# Side-chain swaps in a nanobody against a Roseovarius Lrp/AsnC domain

The surface covered by the nanobody consisted of one face of a helix, the short loop after it and the adjoining strand, with acidic side chains set among hydrophobic ones. It belonged to an Lrp/AsnC ligand binding domain-containing protein from an unclassified Roseovarius. All structures and outcomes described here were computed with a structural model and have not been verified by measurement.

Target sequence: MRPVFINIRCKPGTSYKVAEEIALREIHSELYSTSGPFDLLLKLYVPEGEDIGKFINDQLLDISGIERTETTLTFKAF

Starting nanobody sequence: QVQLVESGGGLVQAEGSLRLSCLVSGDISHYFFMGWYRQAPGKQREFVARIRYSGETDYADSVRGRFTISKDNSKKTLYLQMGSLQPEDTAVYYCRLASFRSYWGQGTQVTVSS

Here is the predicted structure of the unmutated complex.
């Protein structure tokens, strides 16, 4: 399985609550706060055979405080 | 850097009690919560109990009222007091610390005989 990275933009003042909810749902392999246009960087692994887009959306469904996400797929580890 | 070591598992008869411990070592200046999970043979790992950094606790319905999670920050130790044990509680029990990454212990076997 290769990792997928998701940038998450949160509503002002909600990033800690969003991060805590991600941890409670056992979604993340790693989760970081970031500078720039996004607030959090989420690393997770998509199970073999899953629809990547659907899997990610289902994992983050109903998490209050998320404004938008941007997903980066990986092809090769160097 | 962060390590979790579970202890306190063993064989116990139904209706018995056990107390699990999880010693946390390393630098853990921040975390969201710690918790206990269990995995029976052939089953997926399931949530048992968690305690947030604030002290707030939560339990799976199957253990509510029988198990108590607590922590001792001075000893860096998470506890699970298990009472009224039933054969269905038989599993490997894992300690988790949820921070930027999840840290897991190696597990301790709990076996409840009928």
């Amino acid at each position: 399985m290769r990792p997928v990275f998701i940038n998450i933009r949160c509503k002002p003042g909600t990033s800690y609550k969003v991060a805590e909810e991600i941890a409670l749902r056992e979604i993340h392999s790693e989760l970081y706060s970031t500078s720039g246009p996004f607030d959090l960087l989420l690393k997770l692994y998509v199970p073999e055979g899953e629809d990547i887009g659907k899997f990610i959306n289902d994992q983050l469904l109903d998490i209050s405080g998320i404004e938008r996400t941007e997903t980066t797929l990986t092809f090769k580890a160097f | 850097q962060v390590q979790l070591v579970e202890s306190g598992g063993g064989l116990v008869q139904a209706e018995g009690s056990l107390r699990l411990s999880c010693l946390v070592s390393g630098d853990i200046s921040h975390y969201f919560f710690m918790g206990w999970y269990r995995q029976a043979p052939g089953k997926q790992r399931e949530f048992v109990a968690r305690i947030r950094y604030s002290g707030e606790t939560d339990y799976a319905d199957s253990v509510r009222g029988r198990f108590t999670i607590s922590k001792d920050n001075s000893k860096k130790t998470l506890y699970l007091q298990m009472g009224s044990l039933q054969p269905e509680d038989t599993a490997v029990y894992y300690c988790r610390l949820a921070s930027f990454r999840s840290y897991w212990g190696q597990g301790t076997q709990v076996t409840v005989s009928s």

Residues were numbered sequentially along each chain, without an antibody numbering scheme. Each variant was made from, and compared with, the baseline, meaning the best design up to that point.

## Phenylalanine 100 to asparagine

In the phenylalanine 100 to asparagine variant, the binder's predicted hold on the target was about unchanged, and the starting design remained the baseline. This CDR3 residue kept its backbone-to-backbone hydrogen bond with target Leu31. It lost a backbone hydrogen bond to target His28 but came to rest against Tyr32, perhaps an even trade.

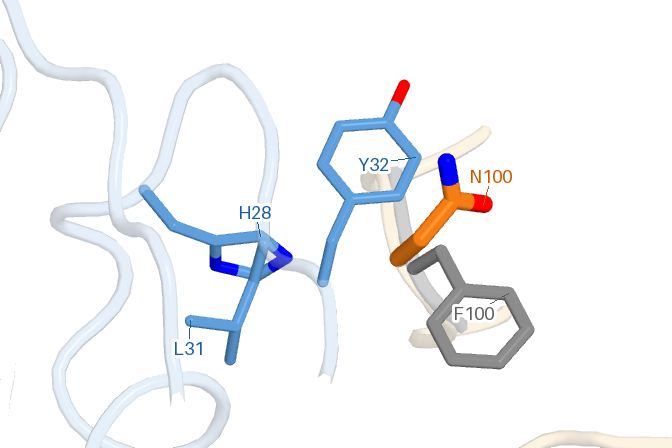
Phenylalanine 100 to asparagine beside target His28, Leu31 and Tyr32, with the old side chain gray, the new one orange and target residues blue. Each close-up shows one of several predicted models, with close polar atoms joined by dashes; the text counts only contacts that most of the models share.

## Phenylalanine 32 to tryptophan and serine 102 to threonine

Swapping phenylalanine 32 to tryptophan and serine 102 to threonine made predicted binding weaker, and neither swap was kept. In CDR1, Phe32 had lain against target Tyr16, Ala19, Glu20 and Ala23, while Ser102 in CDR3 had only grazed target His28 and Ser29. The variant could not be placed reliably on the target.

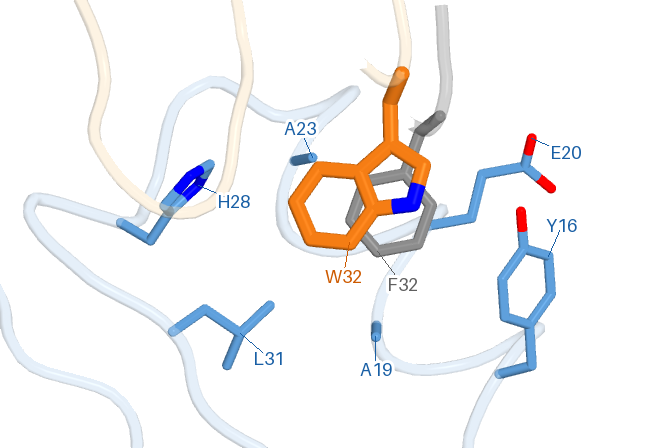
Phenylalanine 32 to tryptophan, with target Tyr16, Ala19, Glu20 and Ala23.

## Arginine 50 to proline

I judged arginine 50 to proline neutral for predicted binding, and the baseline stood. This CDR2 position lost its packing against target Leu24, and binder Phe32 lost contact with target Ala23. Both contacts therefore appeared dispensable in this setting.

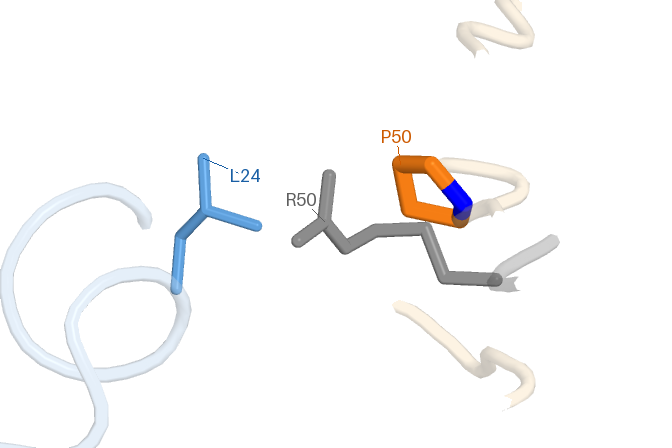
Arginine 50 to proline, with target Leu24.

## Phenylalanine 32 to tryptophan

With phenylalanine 32 to tryptophan alone, the modelled hold was weaker, and the swap was dropped. The binder again lacked a dependable pose, so this swap sufficed to unsettle it without the threonine. The larger indole may have fitted poorly where the phenyl ring had met the target helix.

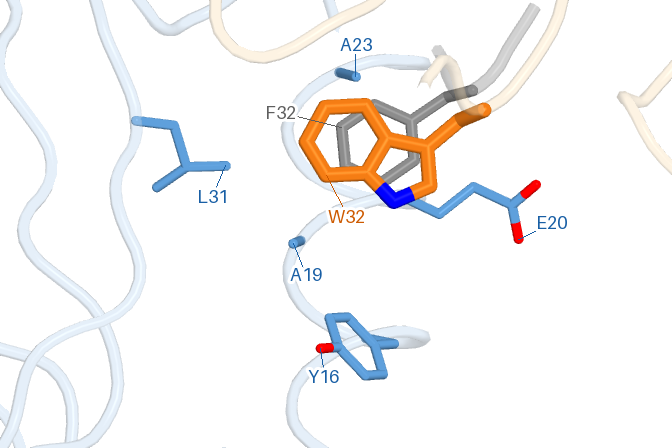
Phenylalanine 32 to tryptophan, with target Tyr16, Ala19, Glu20, Ala23 and Leu31.

## Phenylalanine 100 to proline

Phenylalanine 100 to proline made computed binding weaker and was not retained. The backbone of binder Phe100 had bonded to target His28 and Leu31, whereas the variant's placement was uncertain. Proline lacks an amide hydrogen and restricts the backbone, either of which could have disturbed pairing with the target strand.

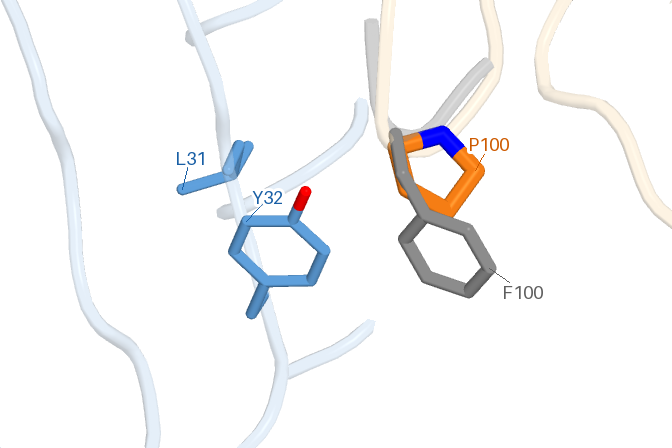
Phenylalanine 100 to proline, with target Leu31 and Tyr32.

## Arginine 50 to phenylalanine and phenylalanine 100 to valine

I counted arginine 50 to phenylalanine with phenylalanine 100 to valine as a loss for predicted binding, leaving the baseline unchanged. The original residues had contacted target Leu24, His28 and Leu31, but no convincing complex emerged for their replacements. Neither swap was tested alone, so the cost could not be assigned.

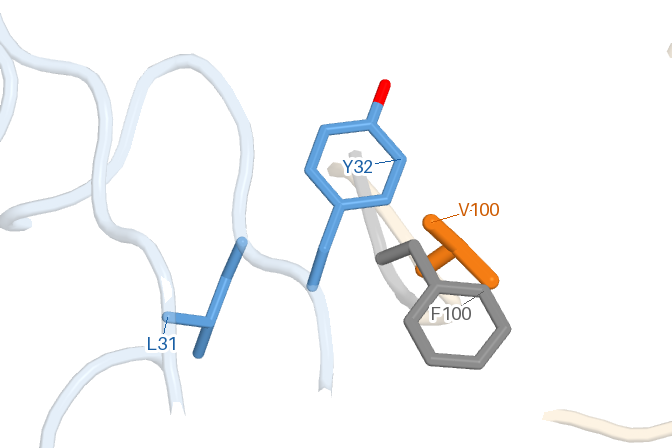
Phenylalanine 100 to valine, with the variant laid onto the earlier design's pose beside target Leu31 and Tyr32.

## Arginine 96 to leucine and phenylalanine 100 to asparagine

In the variant combining arginine 96 to leucine with phenylalanine 100 to asparagine, the predicted hold was stronger, and both swaps entered the baseline. Arg96 in CDR3 had bonded to the backbone of target Ala23 and leaned on Glu26, while leucine made no lasting contact. Binder Asn100 again met target Leu31 and Tyr32.

Elsewhere, binder Phe32 reached target Leu31, and binder Arg50 formed a salt bridge with target Glu26. Because the asparagine alone had been neutral, removing Arg96 probably mattered, perhaps by letting nearby residues settle differently, although it may have needed the asparagine as well.

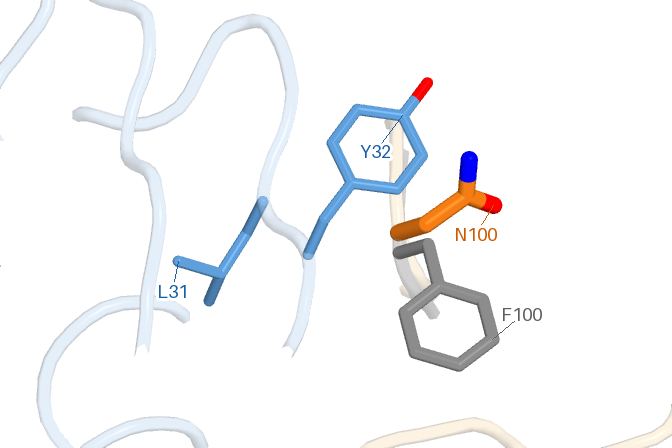
Phenylalanine 100 to asparagine, with target Leu31 and Tyr32.

## Phenylalanine 32 to methionine and phenylalanine 33 to leucine

Swapping phenylalanine 32 to methionine and phenylalanine 33 to leucine made predicted binding far weaker, and both were discarded. Binder Phe32 had covered target Ala19, Glu20, Ala23 and Leu31, and its CDR1 neighbour Phe33 had covered target Ala23 and Leu24. The variant had no reliable pose, suggesting that hydrophobicity alone could not replace the pair of rings.

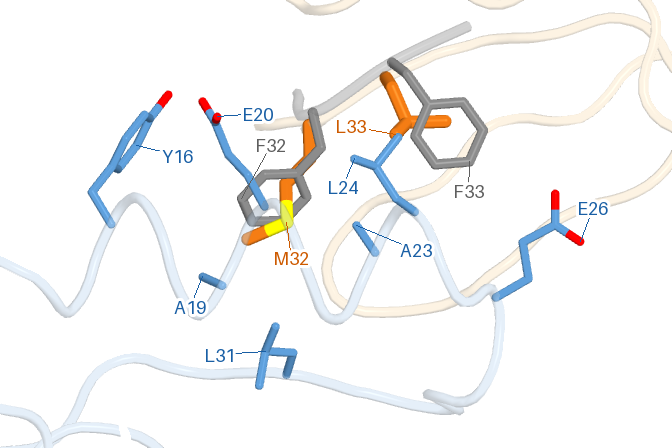
Phenylalanine 32 to methionine and phenylalanine 33 to leucine, with target Ala19, Glu20, Ala23, Leu24 and Leu31.

## Serine 102 to glycine

I rated serine 102 to glycine a loss for modelled binding, so serine stayed. It had only brushed target His28 and Ser29, and glycine made no stable contact. So small a change did not explain the result, though glycine may have loosened CDR3.

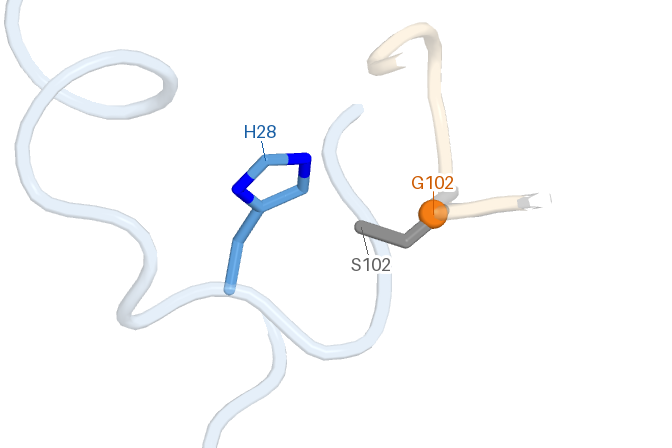
Serine 102 to glycine, with target His28.

## Phenylalanine 33 to glutamine

In the phenylalanine 33 to glutamine variant, the expected hold was far weaker, and the swap was rejected. The binder's position became uncertain. A polar amide was presumably a poor substitute for the ring that had lain over the nonpolar side chains of target Ala23 and Leu24.

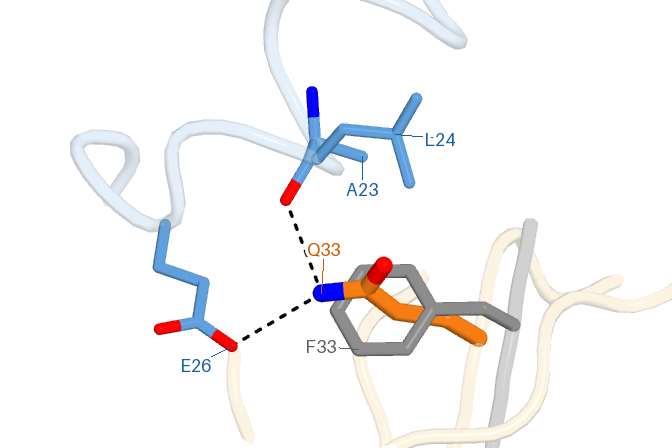
Phenylalanine 33 to glutamine, with target Ala23, Leu24 and Glu26.

## Arginine 52 to asparagine

Arginine 52 to asparagine made computed binding far weaker and was not kept. In the baseline this CDR2 arginine had only skimmed target Glu20 and Leu24, too little to explain the loss of a dependable pose. Its salt bridge to target Glu20 in the starting design suggested that charge and reach mattered.

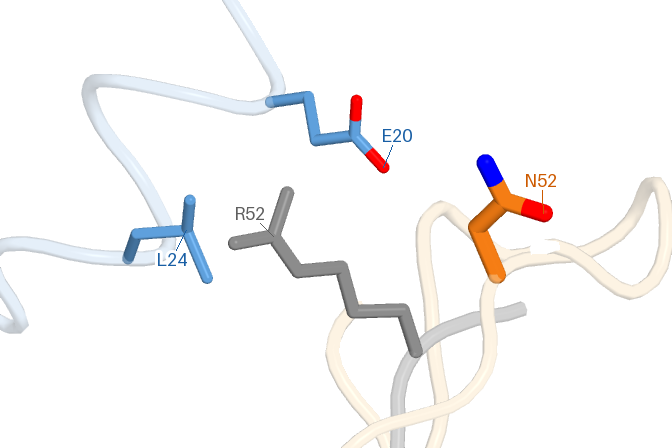
Arginine 52 to asparagine, with target Glu20 and Leu24.

## Serine 99 to alanine and arginine 101 to proline

I judged serine 99 to alanine with arginine 101 to proline a large loss for predicted binding, and the baseline stood. In CDR3, Ser99 had made a backbone hydrogen bond to target His28, and Arg101 had lightly touched target His28, Ser29 and Glu30. No trustworthy pose remained. Proline may have distorted the loop, but the swaps were not separated.

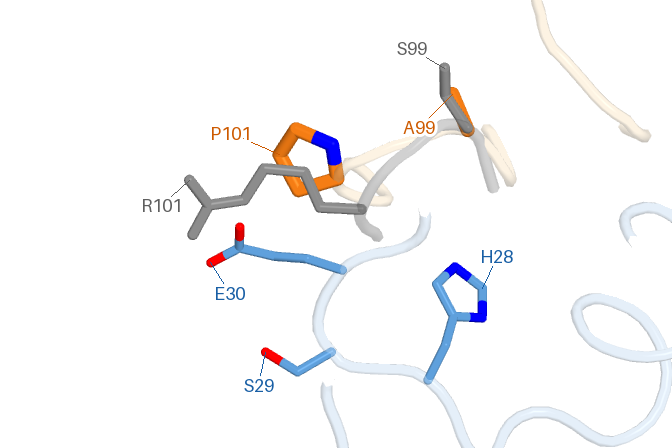
Serine 99 to alanine and arginine 101 to proline, with target His28, Ser29 and Glu30.

## Serine 102 to threonine

With serine 102 to threonine, the modelled hold was essentially unchanged, and the swap was not carried forward. Threonine grazed target His28 and Ser29 as serine had, so its extra methyl group apparently added little.

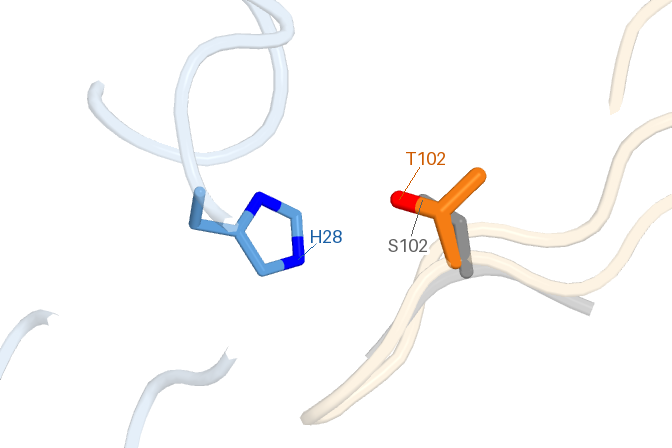
Serine 102 to threonine, with target His28.

## Asparagine 100 to leucine

Asparagine 100 to leucine made predicted binding far weaker, so asparagine remained. It had bonded to the backbone of target Leu31 and rested on Tyr32, whereas the leucine variant could not be placed with confidence. Since both phenylalanine and asparagine were tolerated, neither size nor hydrophobicity alone explained this.

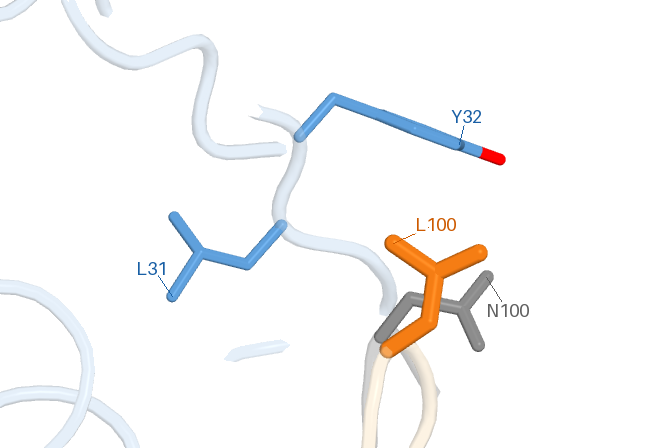
Asparagine 100 to leucine, with target Leu31 and Tyr32.

## Leucine 96 to lysine

I counted leucine 96 to lysine a gain for predicted binding, and it joined the baseline. Where leucine had made no steady contact, lysine formed a salt bridge with target Glu26, against which binder Phe33 now also packed. Lysine may have supplied a complementary charge without the bulky head of the original arginine.

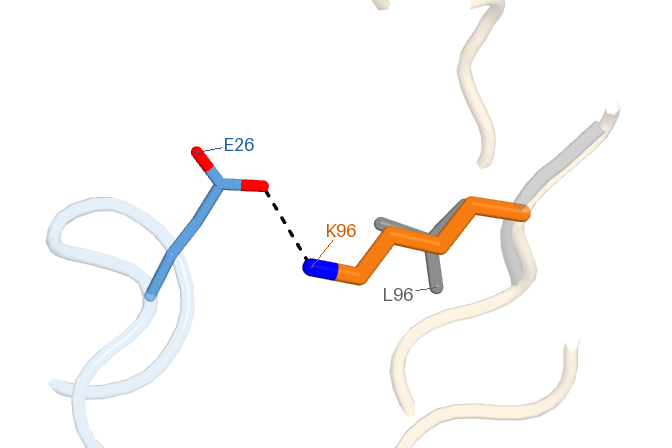
Leucine 96 to lysine, with target Glu26.

## Phenylalanine 32 to isoleucine

In the phenylalanine 32 to isoleucine variant, the computed hold was far weaker, and phenylalanine was retained. Its ring had spanned target Tyr16, Ala19, Glu20, Ala23 and Leu31, while isoleucine yielded no reliable complex. Together with the tryptophan result, this suggested a site matched to the size and shape of a phenyl ring.

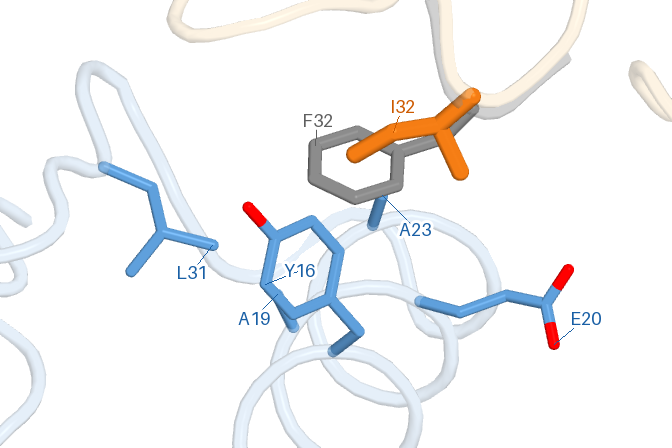
Phenylalanine 32 to isoleucine, with target Tyr16, Ala19, Glu20, Ala23 and Leu31.

## Serine 102 to tyrosine

Serine 102 to tyrosine made predicted binding far stronger, giving a new baseline. Serine had by then made no persistent contact. Tyrosine hydrogen-bonded to the backbone of target Ala23, Glu26 and Ile27 and to His28, and lay against Ala23, Glu26 and His28. Its ring probably carried the hydroxyl into a loop that serine and threonine were too short to engage.

Binder Asn100 also gained a backbone hydrogen bond to target His28. These gains evidently outweighed the lost contacts of binder His30, Arg52 and Asn100 with target Tyr16, Leu24 and Tyr32, respectively.

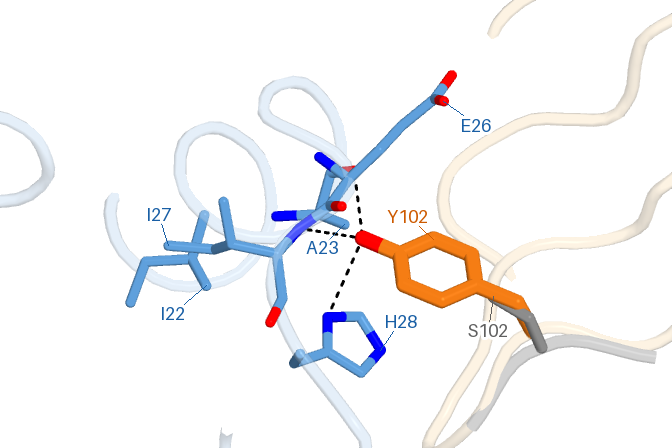
Serine 102 to tyrosine, with target Ile22, Ala23, Glu26, Ile27 and His28.

## Lysine 96 to arginine and arginine 101 to lysine

I rated lysine 96 to arginine with arginine 101 to lysine a loss for modelled binding, and neither was kept. Binder position 96 retained its salt bridge to target Glu26. Binder Lys101 still touched target Glu30 but lacked the salt bridge that arginine had made. That loss was a plausible cause, although arginine at 96 may also have contributed.

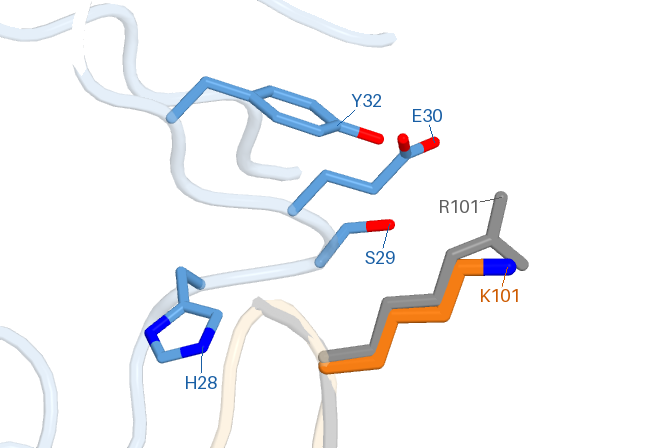
Arginine 101 to lysine, with target His28, Ser29, Glu30 and Tyr32.

## The design with Lys96, Asn100 and Tyr102

The best design overall carried arginine 96 to lysine, phenylalanine 100 to asparagine and serine 102 to tyrosine, all in CDR3. It was predicted to bind far better than the starting nanobody, with a confidently modelled interface.

Final sequence: QVQLVESGGGLVQAEGSLRLSCLVSGDISHYFFMGWYRQAPGKQREFVARIRYSGETDYADSVRGRFTISKDNSKKTLYLQMGSLQPEDTAVYYCKLASNRYYWGQGTQVTVSS

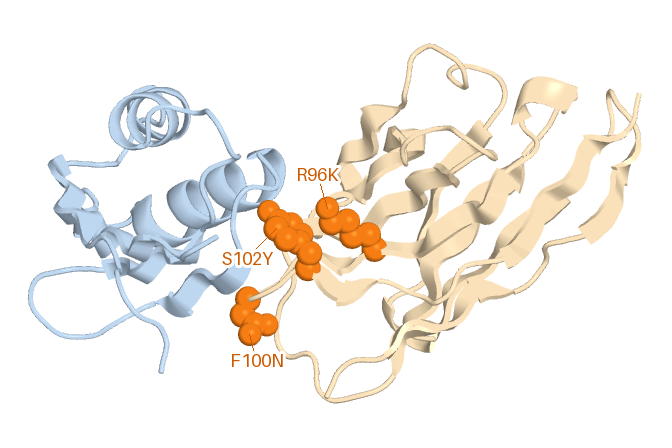
The whole final complex, with the target pale blue, the binder pale orange and the side chains that differ from the start as orange spheres.

Against the target helix, the predictions favored phenylalanines at binder positions 32 and 33. Around them they favored positive side chains facing the target's glutamates: binder Arg52 for Glu20, Arg101 for Glu30 and Lys96 for Glu26. Target Glu26 also met the binder's framework Tyr37 and Arg50, although the latter had been replaceable by proline in the starting design. At the target loop and strand, the predictions favored a tyrosine at binder position 102 and backbone hydrogen bonds from positions 99 and 100, with asparagine or phenylalanine at 100.

The single swaps they disfavored were tryptophan or isoleucine at binder position 32, glutamine at 33, asparagine at 52, proline or leucine at 100, and glycine at 102. Other replacements, including valine at 100 and proline or lysine at 101, were tried only in pairs that fared poorly, so their individual costs remained uncertain.